Nanobody swaps against a stress-response A/B barrel protein

The nanobody covers a surface of helix, loop and strand on its target, a stress-response A/B barrel domain-containing protein from Flammeovirgaceae. Every structure and binding outcome here comes from computation rather than experiment.

Target sequence: MINHTVLFKLKEETTATQKQELIDALQALGGKIDELKEIQVKENFSDRSKGFDVVLYSIFDSKADLESYQVHPAHVKVVGENVKPILADILVADIEY

Starting nanobody: DVQLVESGGGLVQPGGSLRLSCAASGRTSSLAEMGWFRQAPGKEREFIGAIYLGDDLPYYALSEYGRFTISRDNSKNTLYLQMNSLRPEDTAVYYCAADRGPQALLARDYGYWGQGTLVTVSS

Numbering runs sequentially along each chain, not by an antibody scheme. All swaps are in the binder, and each step modifies the baseline, the best design so far. The starting design has no reliably modelled pose.

1. How does D to G at position 56 rate: better binder, worse binder, or equivalent? Result: Predicted to be about equivalent. The CDR2 glycine makes no lasting target contact, and the baseline stays.

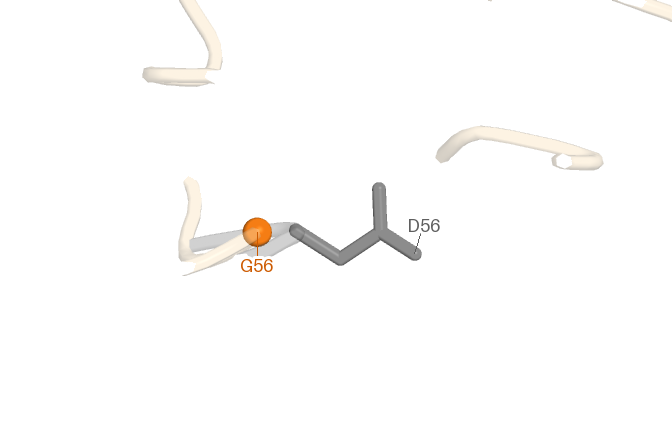
D to G at position 56, old side chain gray and new orange, with no target residue (blue in other close-ups) near enough to draw. The close-ups each come from a single predicted structure, whose polar contacts are dashed; a bond that most other predictions lack is treated as absent in the text.

2. Does R to Y at position 108 improve, impair or maintain binding? Result: Predicted to impair it. Neither version of this CDR3 residue yields a dependable pose, so contacts cannot explain why. Arginine stays.

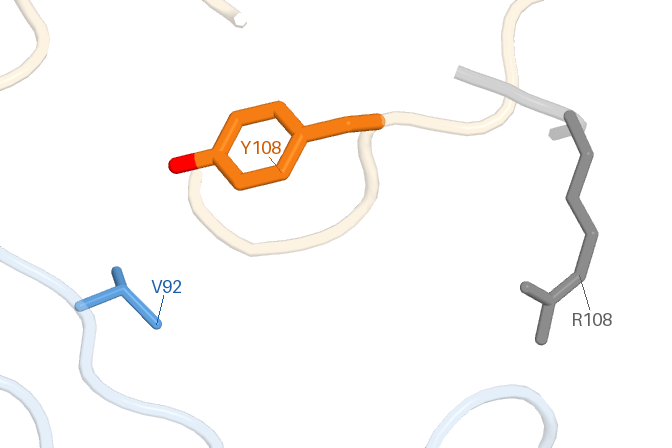
R to Y at position 108 near target V92, the old binder overlaid on the new pose.

3. If the baseline acquires L to F at position 105, which way does binding move? Result: Upward, in the prediction. A credible pose appears, with F105 in CDR3 against target V79, L87 and I90. The larger ring plausibly fills this hydrophobic patch better than leucine. The swap is kept.

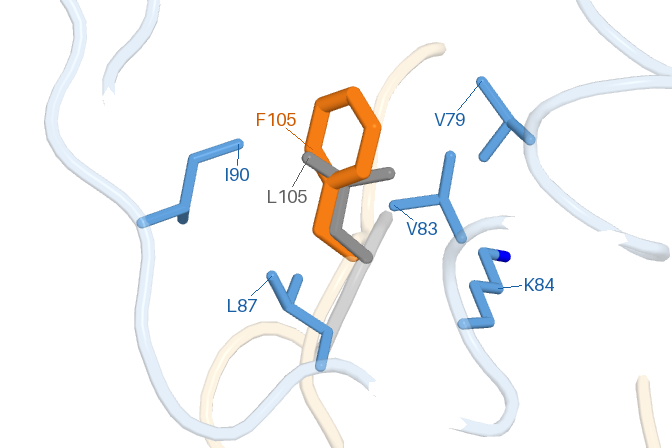
L to F at position 105, with target V79, V83, K84, L87 and I90.

4. Does the nanobody bind better with A to E at position 104? Result: No, it is predicted to be far worse. The backbone of A104 in CDR3 hydrogen-bonds to target K84, whereas the variant has no reliable pose. There may be little room for a long, charged side chain. Alanine stays.

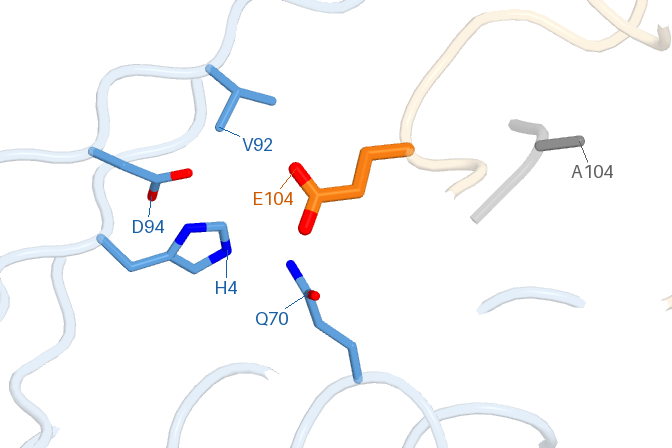
A to E at position 104, overlaid on the earlier pose, with target H4, Q70, V92 and D94.

5. Y to E at position 110: good or bad for binding? Result: Bad; predicted binding drops sharply. Y110 in CDR3 hydrogen-bonds to target K84. Glutamate could pair with lysine in principle, yet the pose becomes uncertain, suggesting that tyrosine's reach or ring matters. The swap is dropped.

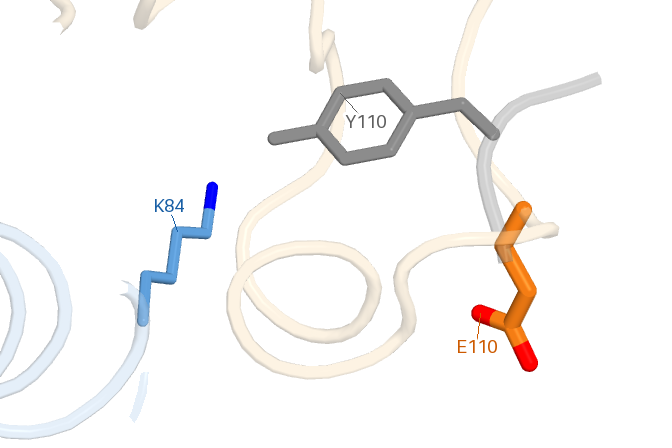
Y to E at position 110, with target K84.

6. Would a variant with L to H at position 57 and P to V at position 102 bind better or worse? Result: Better than the baseline, as modelled. Position 57 in CDR2 loses a faint contact with target P73. In CDR3, proline rests on target V71, while valine grazes both Q70 and V71. These contacts do not explain the gain, and neither swap is isolated here. Both are kept.

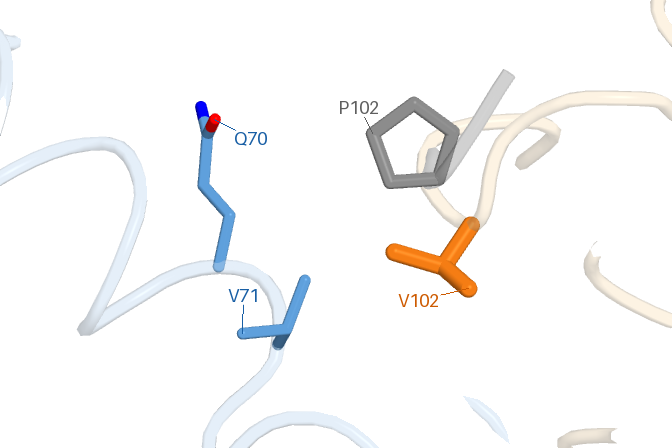
P to V at position 102, with target Q70 and V71.

7. Is the binder better, worse or equivalent with Y to F at position 52, Y to I at 59, L to T at 106 and R to D at 108? Result: Predicted to be worse. F52 gains contact with target V76, but I59 lacks tyrosine's hydrogen bond to target K84. T106 keeps target L87 while losing A88 and D89, and D108 forfeits the salt bridge to target D89. Any of these losses could contribute. The baseline stands.

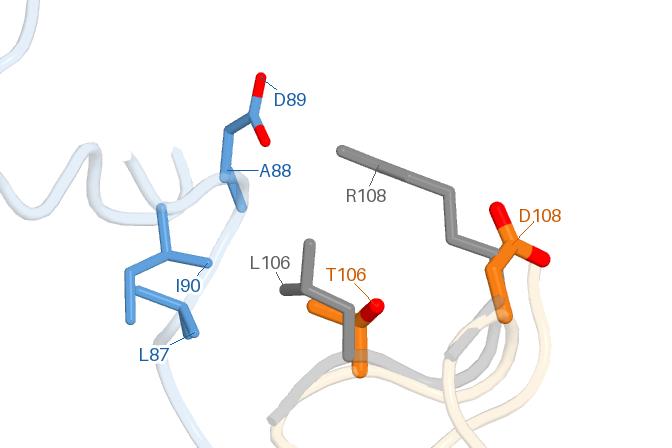
L to T at position 106 and R to D at 108, with target L87, A88, D89 and I90.

8. Do A to L at position 104 and F to I at position 105 improve, impair or maintain binding? Result: Expected to impair it severely. The original pair bonds to target K84 and covers the hydrophobic patch; the variant cannot be placed with confidence. Crowding at 104 or loss of the ring could be responsible. Neither swap is kept.

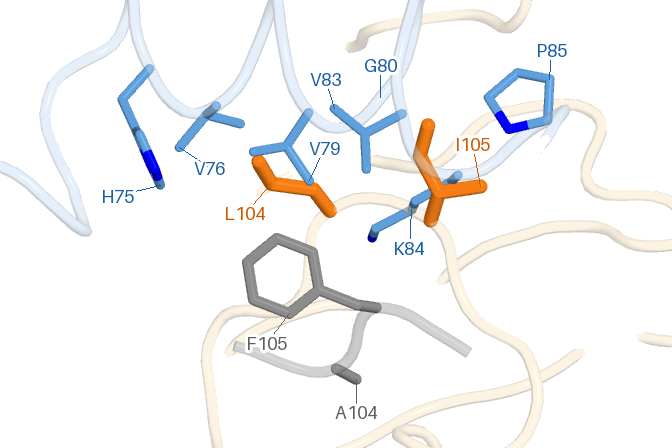
A to L at position 104 and F to I at 105, overlaid on the earlier pose, with target residues including V79, V83 and K84.

9. Suppose the baseline takes M to V at position 34: where does binding go? Result: Predicted to stay about flat. Neither side chain at this CDR1 position steadily touches the target, and the baseline is unchanged.

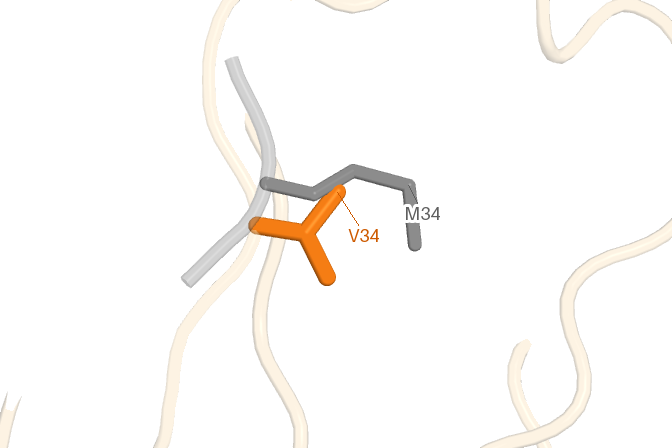
M to V at position 34, with no target residue close enough to show.

10. Is binding better with Y to R at position 52? Result: No, it is computed to be worse. This CDR2 tyrosine only brushes target V71, while arginine lies against target P73 and V76. A charge may be poorly suited to those nonpolar neighbours despite the added contact. Tyrosine stays.

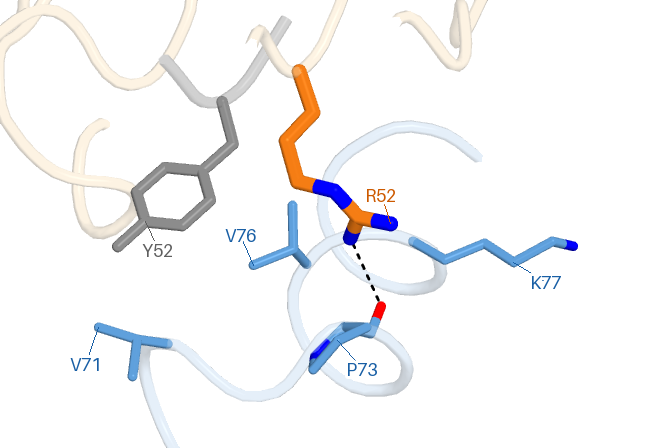
Y to R at position 52, with target V71, P73, V76 and K77.

11. R to Y at position 108, on the present baseline: good or bad for binding? Result: Bad; predicted affinity falls steeply. Neutral tyrosine cannot replace arginine's salt bridge to target D89, and no trustworthy pose remains. The charge pair appears to anchor CDR3, and arginine is retained.

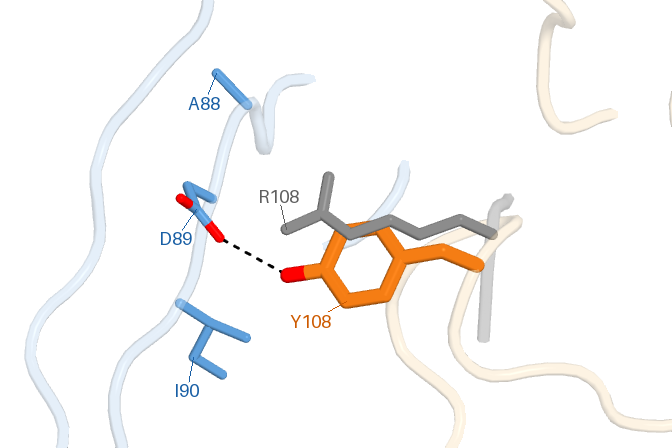
R to Y at position 108, with target A88, D89 and I90.

12. Would F to V at position 105 with L to K at position 106 bind better or worse? Result: Far worse than the baseline, by prediction. F105 covers the hydrophobic patch, and L106 lies along target L87, A88 and D89. Shrinking one and charging the other leaves the pose unresolved, perhaps through lost nonpolar packing. Both swaps are discarded.

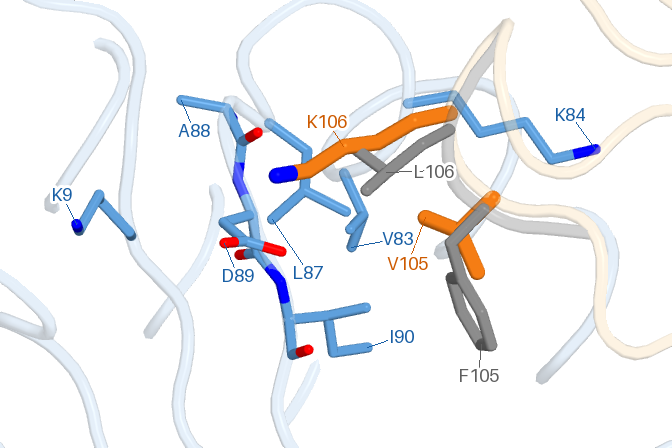
F to V at position 105 and L to K at 106, overlaid on the earlier pose, with target residues including L87, A88, D89 and I90.

13. Is the binder better, worse or equivalent with M to V at position 34, H to L at 57, G to S at 101 and Q to L at 103? Result: Predicted to be better. In CDR3, L103 keeps glutamine's packing against target Q70 but loses its hydrogen bond. The other three positions have no steady target contact before or after. Elsewhere, binder Y52 gains a hydrogen bond to the backbone of target V71, so the benefit may be indirect. No single swap can be credited, and all four carry forward.

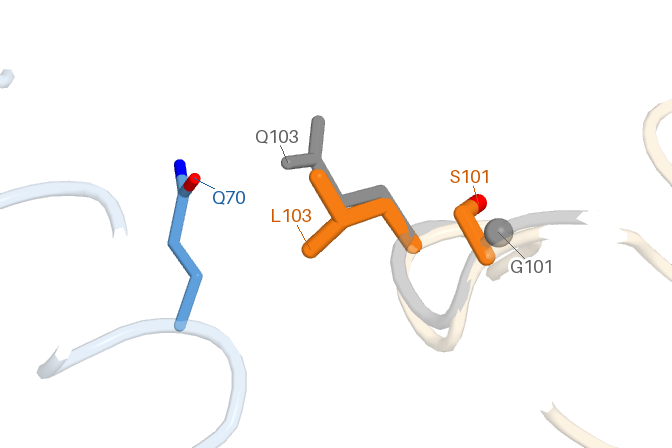
Q to L at position 103 and G to S at 101, with target Q70.

14. Do D to I at position 55, L to G at 103, F to V at 105 and R to N at 108 improve, impair or maintain binding? Result: Predicted to impair it greatly. G103 loses target Q70, and N108 loses the salt bridge. Of target V79, V83, L87 and I90, position 105 retains only L87. The Y52 hydrogen bond and framework contacts with target P85 also disappear. New CDR2 packing, including I55 on target V71, apparently cannot compensate. The baseline holds.

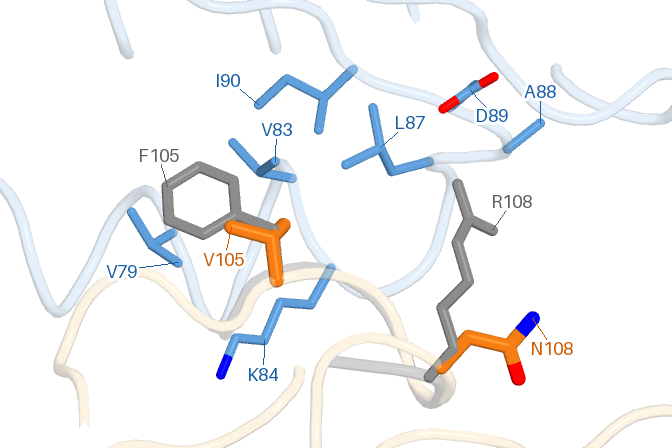
F to V at position 105 and R to N at 108, with target residues including V79, L87, D89 and I90.

15. If the baseline acquires V to P at position 102, which way does binding move? Result: Downward, as modelled. Valine touches target V71 and V76; proline reaches only V71, and binder Y52 loses its hydrogen bond. This lone reversal supports valine, perhaps because proline constrains the loop unfavorably. Valine stays.

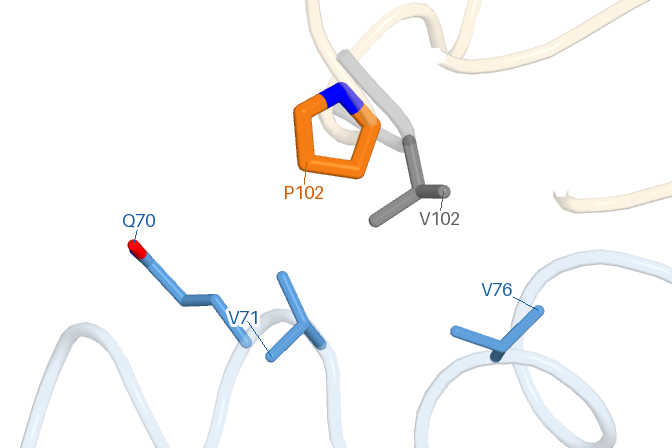
V to P at position 102, with target Q70, V71 and V76.

16. Does the nanobody bind better with P to I at position 58? Result: Yes, it is predicted to. Neither residue steadily touches the target, but binder D55 and L57 now rest on target P73, and binder Y65 hydrogen-bonds to target E81. Binder Y59 loses its bond to target K84, and F105 its contact with target V83. Removing proline may let CDR2 settle differently. This becomes the baseline.

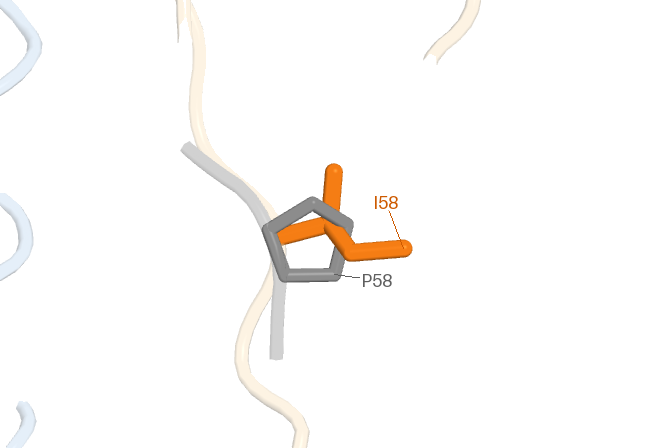
P to I at position 58, with no target residue near enough to draw.

17. Y to K at position 110: good or bad for binding? Result: Bad; computed binding drops sharply. Tyrosine's hydrogen bond to target K84 gives way to an uncertain pose. Like charges may repel, but glutamate also fares badly here, which points to a need for tyrosine's shape. The swap is dropped.

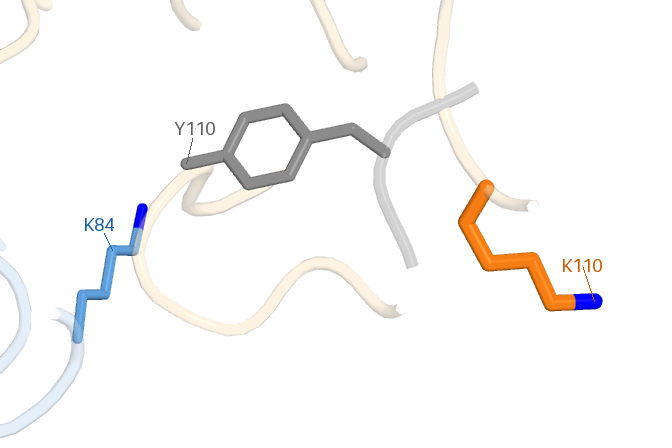
Y to K at position 110, overlaid on the earlier pose, with target K84.

18. Would Y to F at position 52 bind better or worse? Result: Worse than the baseline, in the prediction. The ring still meets target V76 but cannot hydrogen-bond to the V71 backbone. Binder D55 and Y65 also lose their contacts with target P73 and E81, although F105 regains target V83. The hydroxyl seems to help hold this pose, and tyrosine stays.

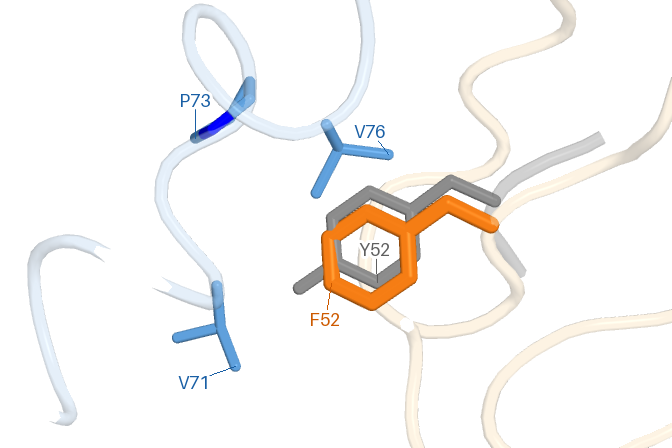
Y to F at position 52, with target V71, P73 and V76.

The best design comes from step 16, with a confidently modelled interface and far better predicted binding than the start. It differs by carrying V34, I58, S101, V102, L103 and F105.

Final nanobody: DVQLVESGGGLVQPGGSLRLSCAASGRTSSLAEVGWFRQAPGKEREFIGAIYLGDDLIYYALSEYGRFTISRDNSKNTLYLQMNSLRPEDTAVYYCAADRSVLAFLARDYGYWGQGTLVTVSS

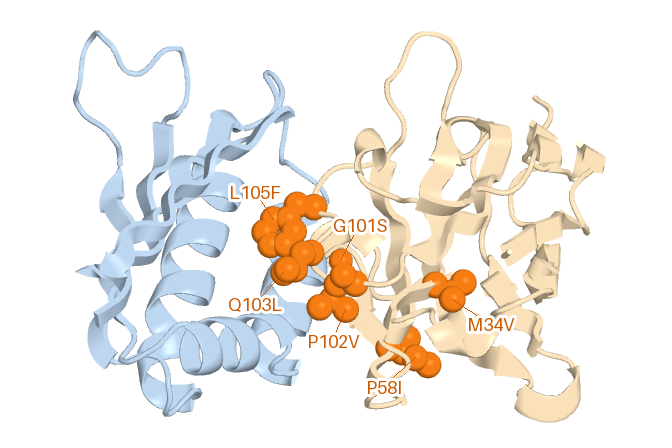
The final complex, target pale blue and binder pale orange, with side chains that differ from the start as orange spheres.

The predictions favor a CDR3 with aromatic F105 on target V79, L87 and I90, nonpolar L106 beside it, and positive R108 opposite target D89. They also favor small A104, valine at 102 against target V71 and V76, and tyrosine at 110 for target K84, which also forms a salt bridge with binder E33.

In CDR2, they favor tyrosine at 52, offering a ring to target V76 and a hydroxyl to the V71 backbone, and isoleucine over proline at 58. Binder Y59 and framework residues F47, A61, L62 and Y65 extend the interface across target G80, E81 and P85. The predictions disfavor smaller side chains at 105, loss of the positive charge at 108, bulk at 104, proline at 102, and charged replacements for the tyrosines at 52 and 110.